A binder for this site on a hydrolase from the Terrabacteria group faced a mixed surface, with acidic and basic side chains lying among aromatic rings and nonpolar loop residues. The chemical problem was to cover the oily parts without stripping water from polar groups and leaving them unpartnered. All structures and binding outcomes described here were computed, not measured.

Target sequence: MKNKVVVFDLDGTLLDSHNAIIGGTQTLECLSSLHELGCTLAVCTGRLDHDIIKVDERYHLHMTHRISQNGAVINRDDHYQATLLDKQDALQIYKDIKTKDIRIELNTVSNRYWKTDRDPDFPKEFYDSHIIKDDFEEIILCQPTVLFLLIGDTKQLDEIETYVNSTYQNTKAIKTSQTSLEILHQSASKGHAIEILYPHYEIYAIGDAPNDFCMFPIAKEGYLVSDIDCQYKCHRKTSILEALQDIITKVQG

Starting minibinder, 91 residues: MINKKYSVEGLVKIFFNGPEEEKEEFFKELREELKKVGSEELEKYKEKIQKEVLKLRKKSDGKNKKEIDTVIDEFFQIIFILEEVMRKKKK

Co-folded model of the target and the binder:
Amino acid sequence: MKNKVVVFDLDGTLLDSHNAIIGGTQTLECLSSLHELGCTLAVCTGRLDHDIIKVDERYHLHMTHRISQNGAVINRDDHYQATLLDKQDALQIYKDIKTKDIRIELNTVSNRYWKTDRDPDFPKEFYDSHIIKDDFEEIILCQPTVLFLLIGDTKQLDEIETYVNSTYQNTKAIKTSQTSLEILHQSASKGHAIEILYPHYEIYAIGDAPNDFCMFPIAKEGYLVSDIDCQYKCHRKTSILEALQDIITKVQG
Amino acid sequence: MINKKYSVEGLVKIFFNGPEEEKEEFFKELREELKKVGSEELEKYKEKIQKEVLKLRKKSDGKNKKEIDTVIDEFFQIIFILEEVMRKKKK
């Protein structure tokens, strides 16, 4: 009998823009039912690990497997495993970009570092806990750095994306919107994380955004809960509630 | 007080020689020890670890780079644990 895991994103999948559960108590009941049927429940999100902990505490999800920062950071049974930025690449990239007219944020495994507060009109996520630092060089040198988040002009970000992806073997850049770019280790992804954690599981994966797509070829069943185009085989559902109801049927059958 | 086994000097020896126990068990025991320590002492310990990482990077050359990077990764595992423990104590 093969172990089963249900892996789902937070923003736009489990949680709406107000941090409420999409589908309400019915979604929570479906998650509880899957747990009672013996499925492992795992969150896989772009946010920091402490955001998962806060969601778990608020809604009593009893998560023991947490995947954060788009797969770069894994917590399993209170043990962290992380795919960190290459230090030499990160130092050189930071040197090359720190004087540009763009906002640079740096994440370690546990912390978000900003040089200044964000624009008040910038969309807020679940928790904005952060540490203000004038310069990131020492952090890169002596802390477990995971990714840069760059926010700024689309043309500048496209140039930086090309620079990083054409120059470095161990580091990649990925546009996360027209005005945002993430720079992280070449091998970091949500798909890579679930391959590490669940090589012998039946995987049911639920997501809403392009960074979720890499989970679908690995999953036994993938569920897309948004209207965006996806190149991979997956089930389109209106919401996580309908996806979970379908998963329950498949697990019971 | 943090157990002398987990002093920075002790950790350097352990990480270059390999821990006697399985790596997962080593970090599990370390986590339990750190939970018993106050936030101010944990912050000082984290600073000592960061200083040692910088010292190790300065000693790195083409011959020992891979070994030193491996040891630095182990110290980063401790920083992960420290930050989680300190966050839970404050919130």

The starting design met the target mainly through helices 3 and 4. Each candidate was made from the incumbent, the best design so far, and compared with it.

E83P, in helix 4, ranked lower than the starting design. The binder's glutamate had hydrogen-bonded to target S110 and N111, whereas the proline variant could not be placed reliably. Proline cannot make those bonds and tends to disrupt helices, and either effect may have contributed.

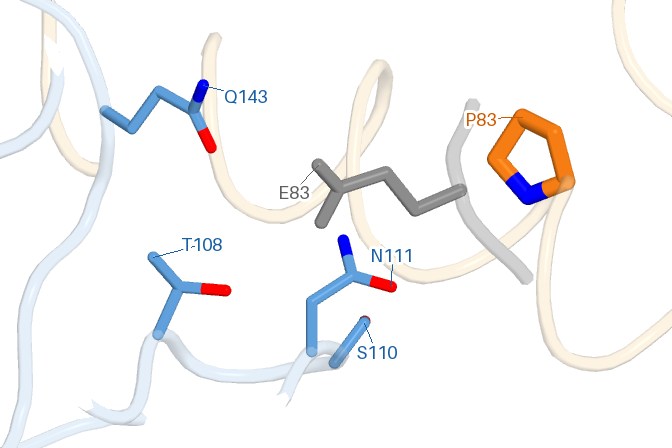
E83P laid onto the earlier pose, with the old side chain gray, the new one orange, and target residues, including S110 and N111, blue. The close-ups each come from a single predicted structure, whose polar contacts are dashed; only those that persist from model to model count as bonds in the text.

E24R, in helix 2, brought a large predicted gain and became the incumbent. The glutamate had lacked a consistent partner, but the arginine formed a salt bridge with target D77. Reversing the charge near an acidic residue probably explained the gain, which came even though binder E83 lost its hydrogen bond to target S110.

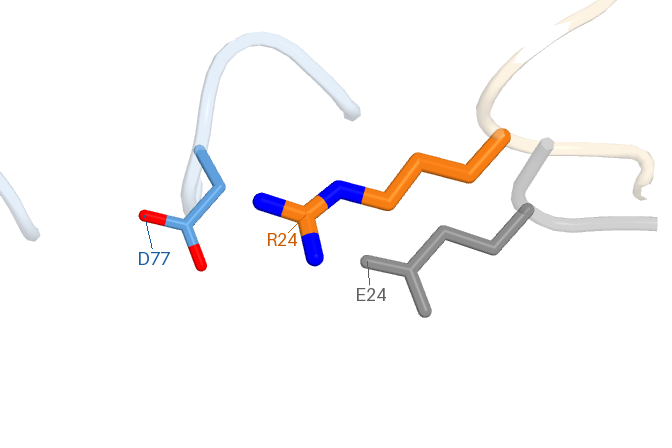
E24R beside target D77.

F27L/R31K/F80Y/R87F ranked higher, and all four substitutions were carried forward. In helix 2, binder position 27 gave up a marginal contact with target H79, while K31 formed a salt bridge with target D78 in place of arginine's hydrogen bond to its backbone.

In helix 4, the new tyrosine kept phenylalanine's packing against target Y80 and V109 and added hydrogen bonds to target D49, R66 and N75. Binder F87 traded arginine's hydrogen bonds to target S110 and N111 for broader packing, extending from target H50 to I53, K54 and Y127. The gain could not be assigned to any one substitution.

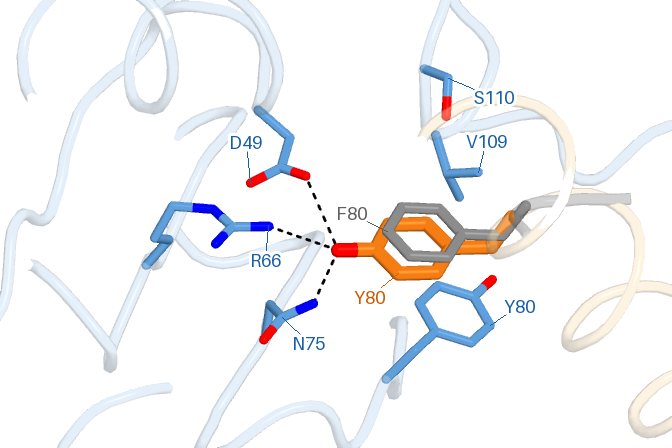
F80Y among target D49, R66, N75, Y80 and V109.

Q50E, in helix 3, left predicted binding about the same and was not kept. Both side chains rested against target C142, and the glutamate hydrogen-bonded to target Q143 where the glutamine had packed. Their similar shapes may have made them interchangeable.

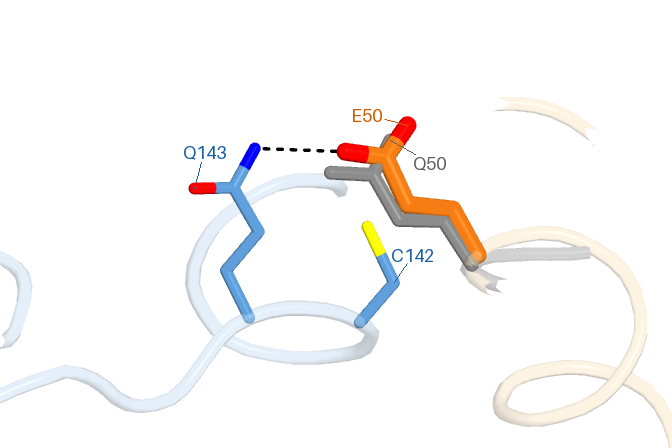
Q50E with target C142 and Q143.

E84D, in helix 4, ranked level with the incumbent, which stayed. The glutamate had formed a salt bridge with target R66 while lying near the like charges of target D49 and D78. The shorter aspartate hydrogen-bonded to target H50 instead, so lost attraction and relieved repulsion may have cancelled.

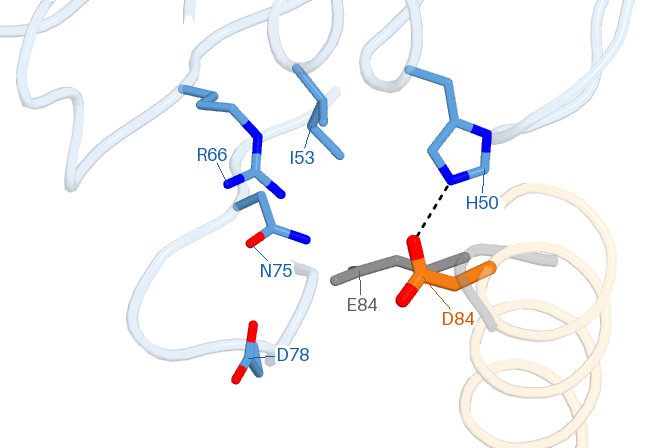
E84D near target H50, R66 and D78.

V53W/Q77L/I79L/Y80Q was expected to be a much weaker binder. It adopted a different pose, in which binder position 53 moved from target C142 to target Y80, and position 77 from target Y80 to Q143 and P144. Binder L79 had no stable partner, and Q80 only grazed target L84. Bulky tryptophan or the loss of the tyrosine ring might have unsettled the earlier arrangement.

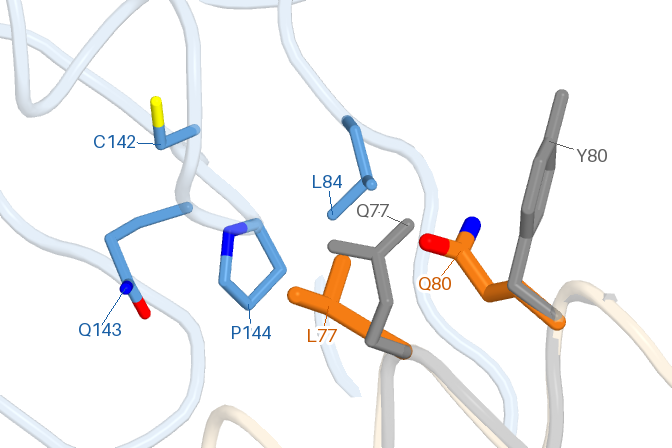
Y80Q and Q77L near target L84, C142, Q143 and P144, with the old binder laid onto the new pose.

V53A/F76L/Q77S/K88H produced a large predicted loss. In the incumbent, V53 had lain against target C142, F76 against target L84 and the C142–P144 stretch, Q77 against target Y80, and K88 against target I53. No dependable pose emerged for the candidate, perhaps because shrinking several side chains together removed too much packing.

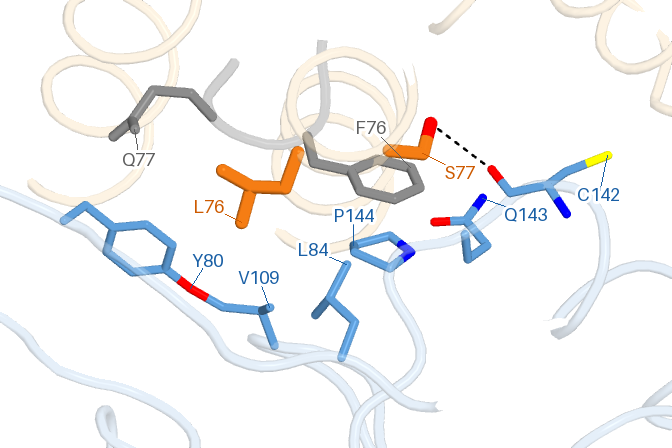
F76L and Q77S with target Y80, L84, C142, Q143 and P144.

Y80M made no appreciable difference to the ranking, and the tyrosine was retained. Methionine still packed against target Y80 and V109 but lacked the hydrogen bonds to target D49, R66 and N75. This suggested that filling the space mattered more than those bonds, which must repay the cost of displacing water.

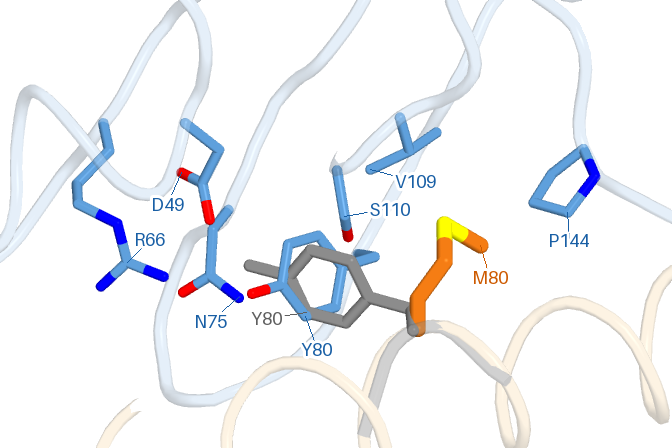
Y80M among target D49, R66, N75, Y80 and V109.

R24N/Q77R/Y80S/E83Q ranked far lower. Every replaced residue had made hydrogen bonds, including binder R24 to target H79, Q77 to the backbone of target Y80, and E83 to target N111. Serine was also presumably too small to reproduce the tyrosine's packing. With the candidate's placement uncertain, the cause remained unresolved.

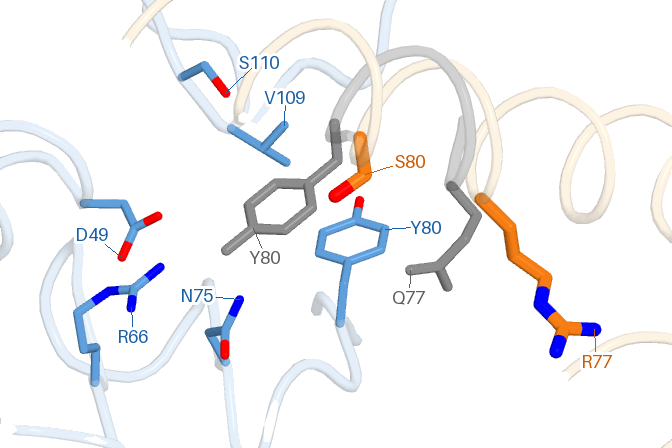
Y80S and Q77R laid onto the earlier pose, near target D49, R66, N75 and Y80.

V53Y, in helix 3, gave a large predicted loss. Valine had sat against target C142, which the tyrosine hardly brushed. Nearby, binder Q50 lost its packing with target C142, and L54 and R57 lost theirs with target L141. The larger ring seemed to have pushed the helix away.

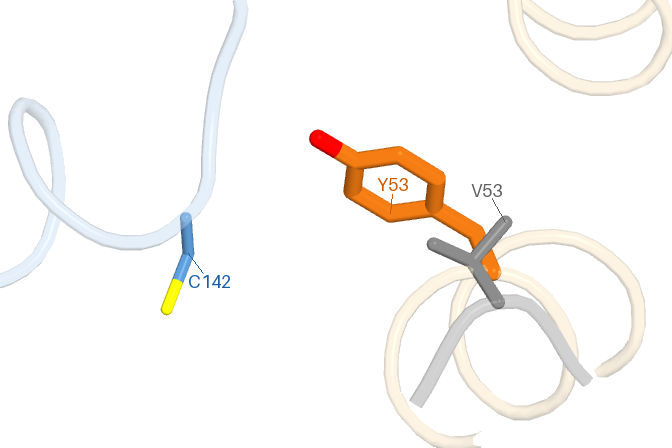
V53Y beside target C142, with the old binder laid onto the new pose.

F76D/I79E/Y80H/F87M, all in helix 4, was expected to be a weaker binder. In a shifted pose, binder D76 kept only target P144 of the ring's former partners, E79 left P144, and M87 lost target I53. Binder H80 hydrogen-bonded to target D49, H50 and S110, but this apparently did not offset placing acids where nonpolar side chains had packed.

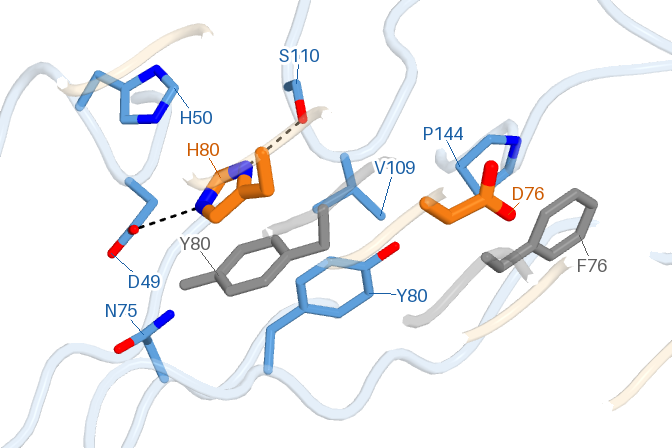
Y80H and F76D with target D49, H50, Y80, S110 and P144.

With F76I alone, the design ranked far lower. Phenylalanine had spanned target L84, C142, Q143 and P144, whereas the isoleucine variant yielded no trustworthy pose. Hydrophobicity alone therefore seemed insufficient, and a flat ring probably fitted better. The contacts did not explain why the candidate with aspartate here had suffered less.

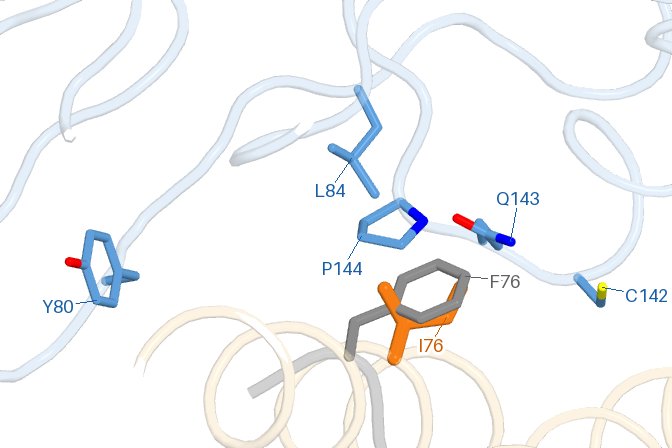
F76I near target L84, C142, Q143 and P144.

F76Y brought neither a clear predicted gain nor a loss, so the incumbent stood. Its ring no longer packed against target C142 but still covered L84, Q143 and P144, and it added hydrogen bonds to target K87 and the Q143 backbone. That supported a preference for an aromatic ring, with little net benefit from the hydroxyl.

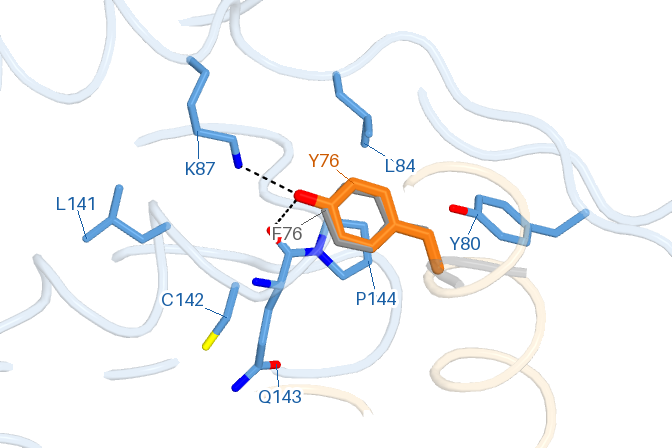
F76Y among target L84, K87, Q143 and P144.

R24L/Q50T/Q77I/F87L was expected to be a far weaker binder. The pose changed, taking binder position 24 from target H79 to C142, and position 77 from target Y80 to P144. Binder T50 only skimmed target D78–Y80, and L87 kept none of phenylalanine's contacts. Losing polar anchors together with aromatic packing may have cost the binder its orientation.

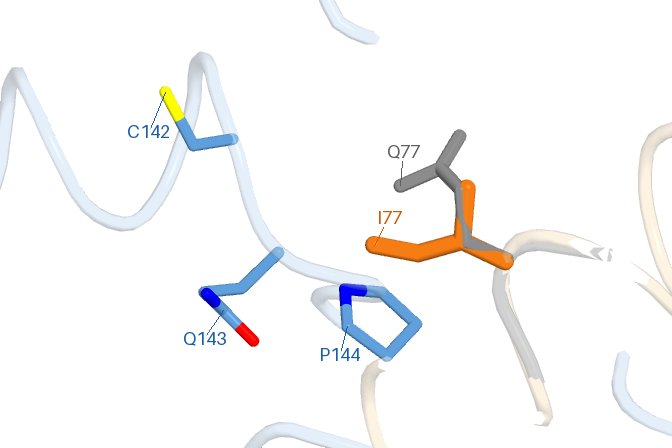
Q77I near target C142, Q143 and P144, with the old binder laid onto the new pose.

The best design overall carried E24R/F27L/R31K/F80Y/R87F. It ranked far higher than the start, and its interface was predicted with confidence.

Final sequence: MINKKYSVEGLVKIFFNGPEEEKREFLKELKEELKKVGSEELEKYKEKIQKEVLKLRKKSDGKNKKEIDTVIDEFFQIIYILEEVMFKKKK

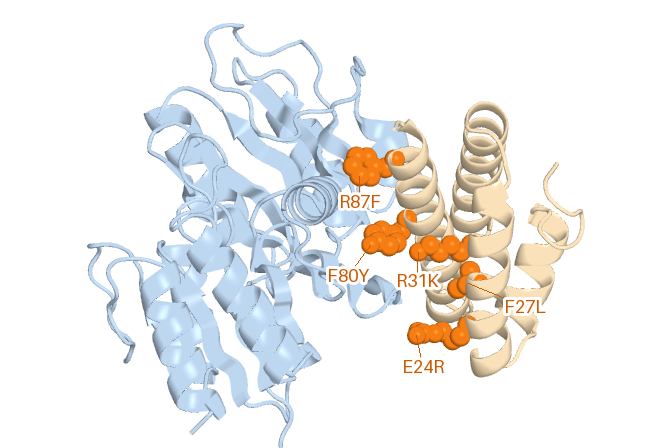
The whole final complex, with the target pale blue, the binder pale orange, and side chains that differ from the start as orange spheres.

Taken together, the predictions favored arginine at binder position 24, near target D77 and H79, the only substitution that gave a gain by itself. They also favored a compact valine at 53 against target C142, an aromatic ring at 76 over target L84 and P144, and a sizeable packing side chain at 80, either tyrosine or methionine. Binder L27, K31 and F87 were supported only as part of a group, while positions 50 and 84 tolerated conservative polar changes. The choices to avoid were proline at 83, a bulky ring at 53, isoleucine at 76, and combinations that stripped several packing contacts or polar anchors at once.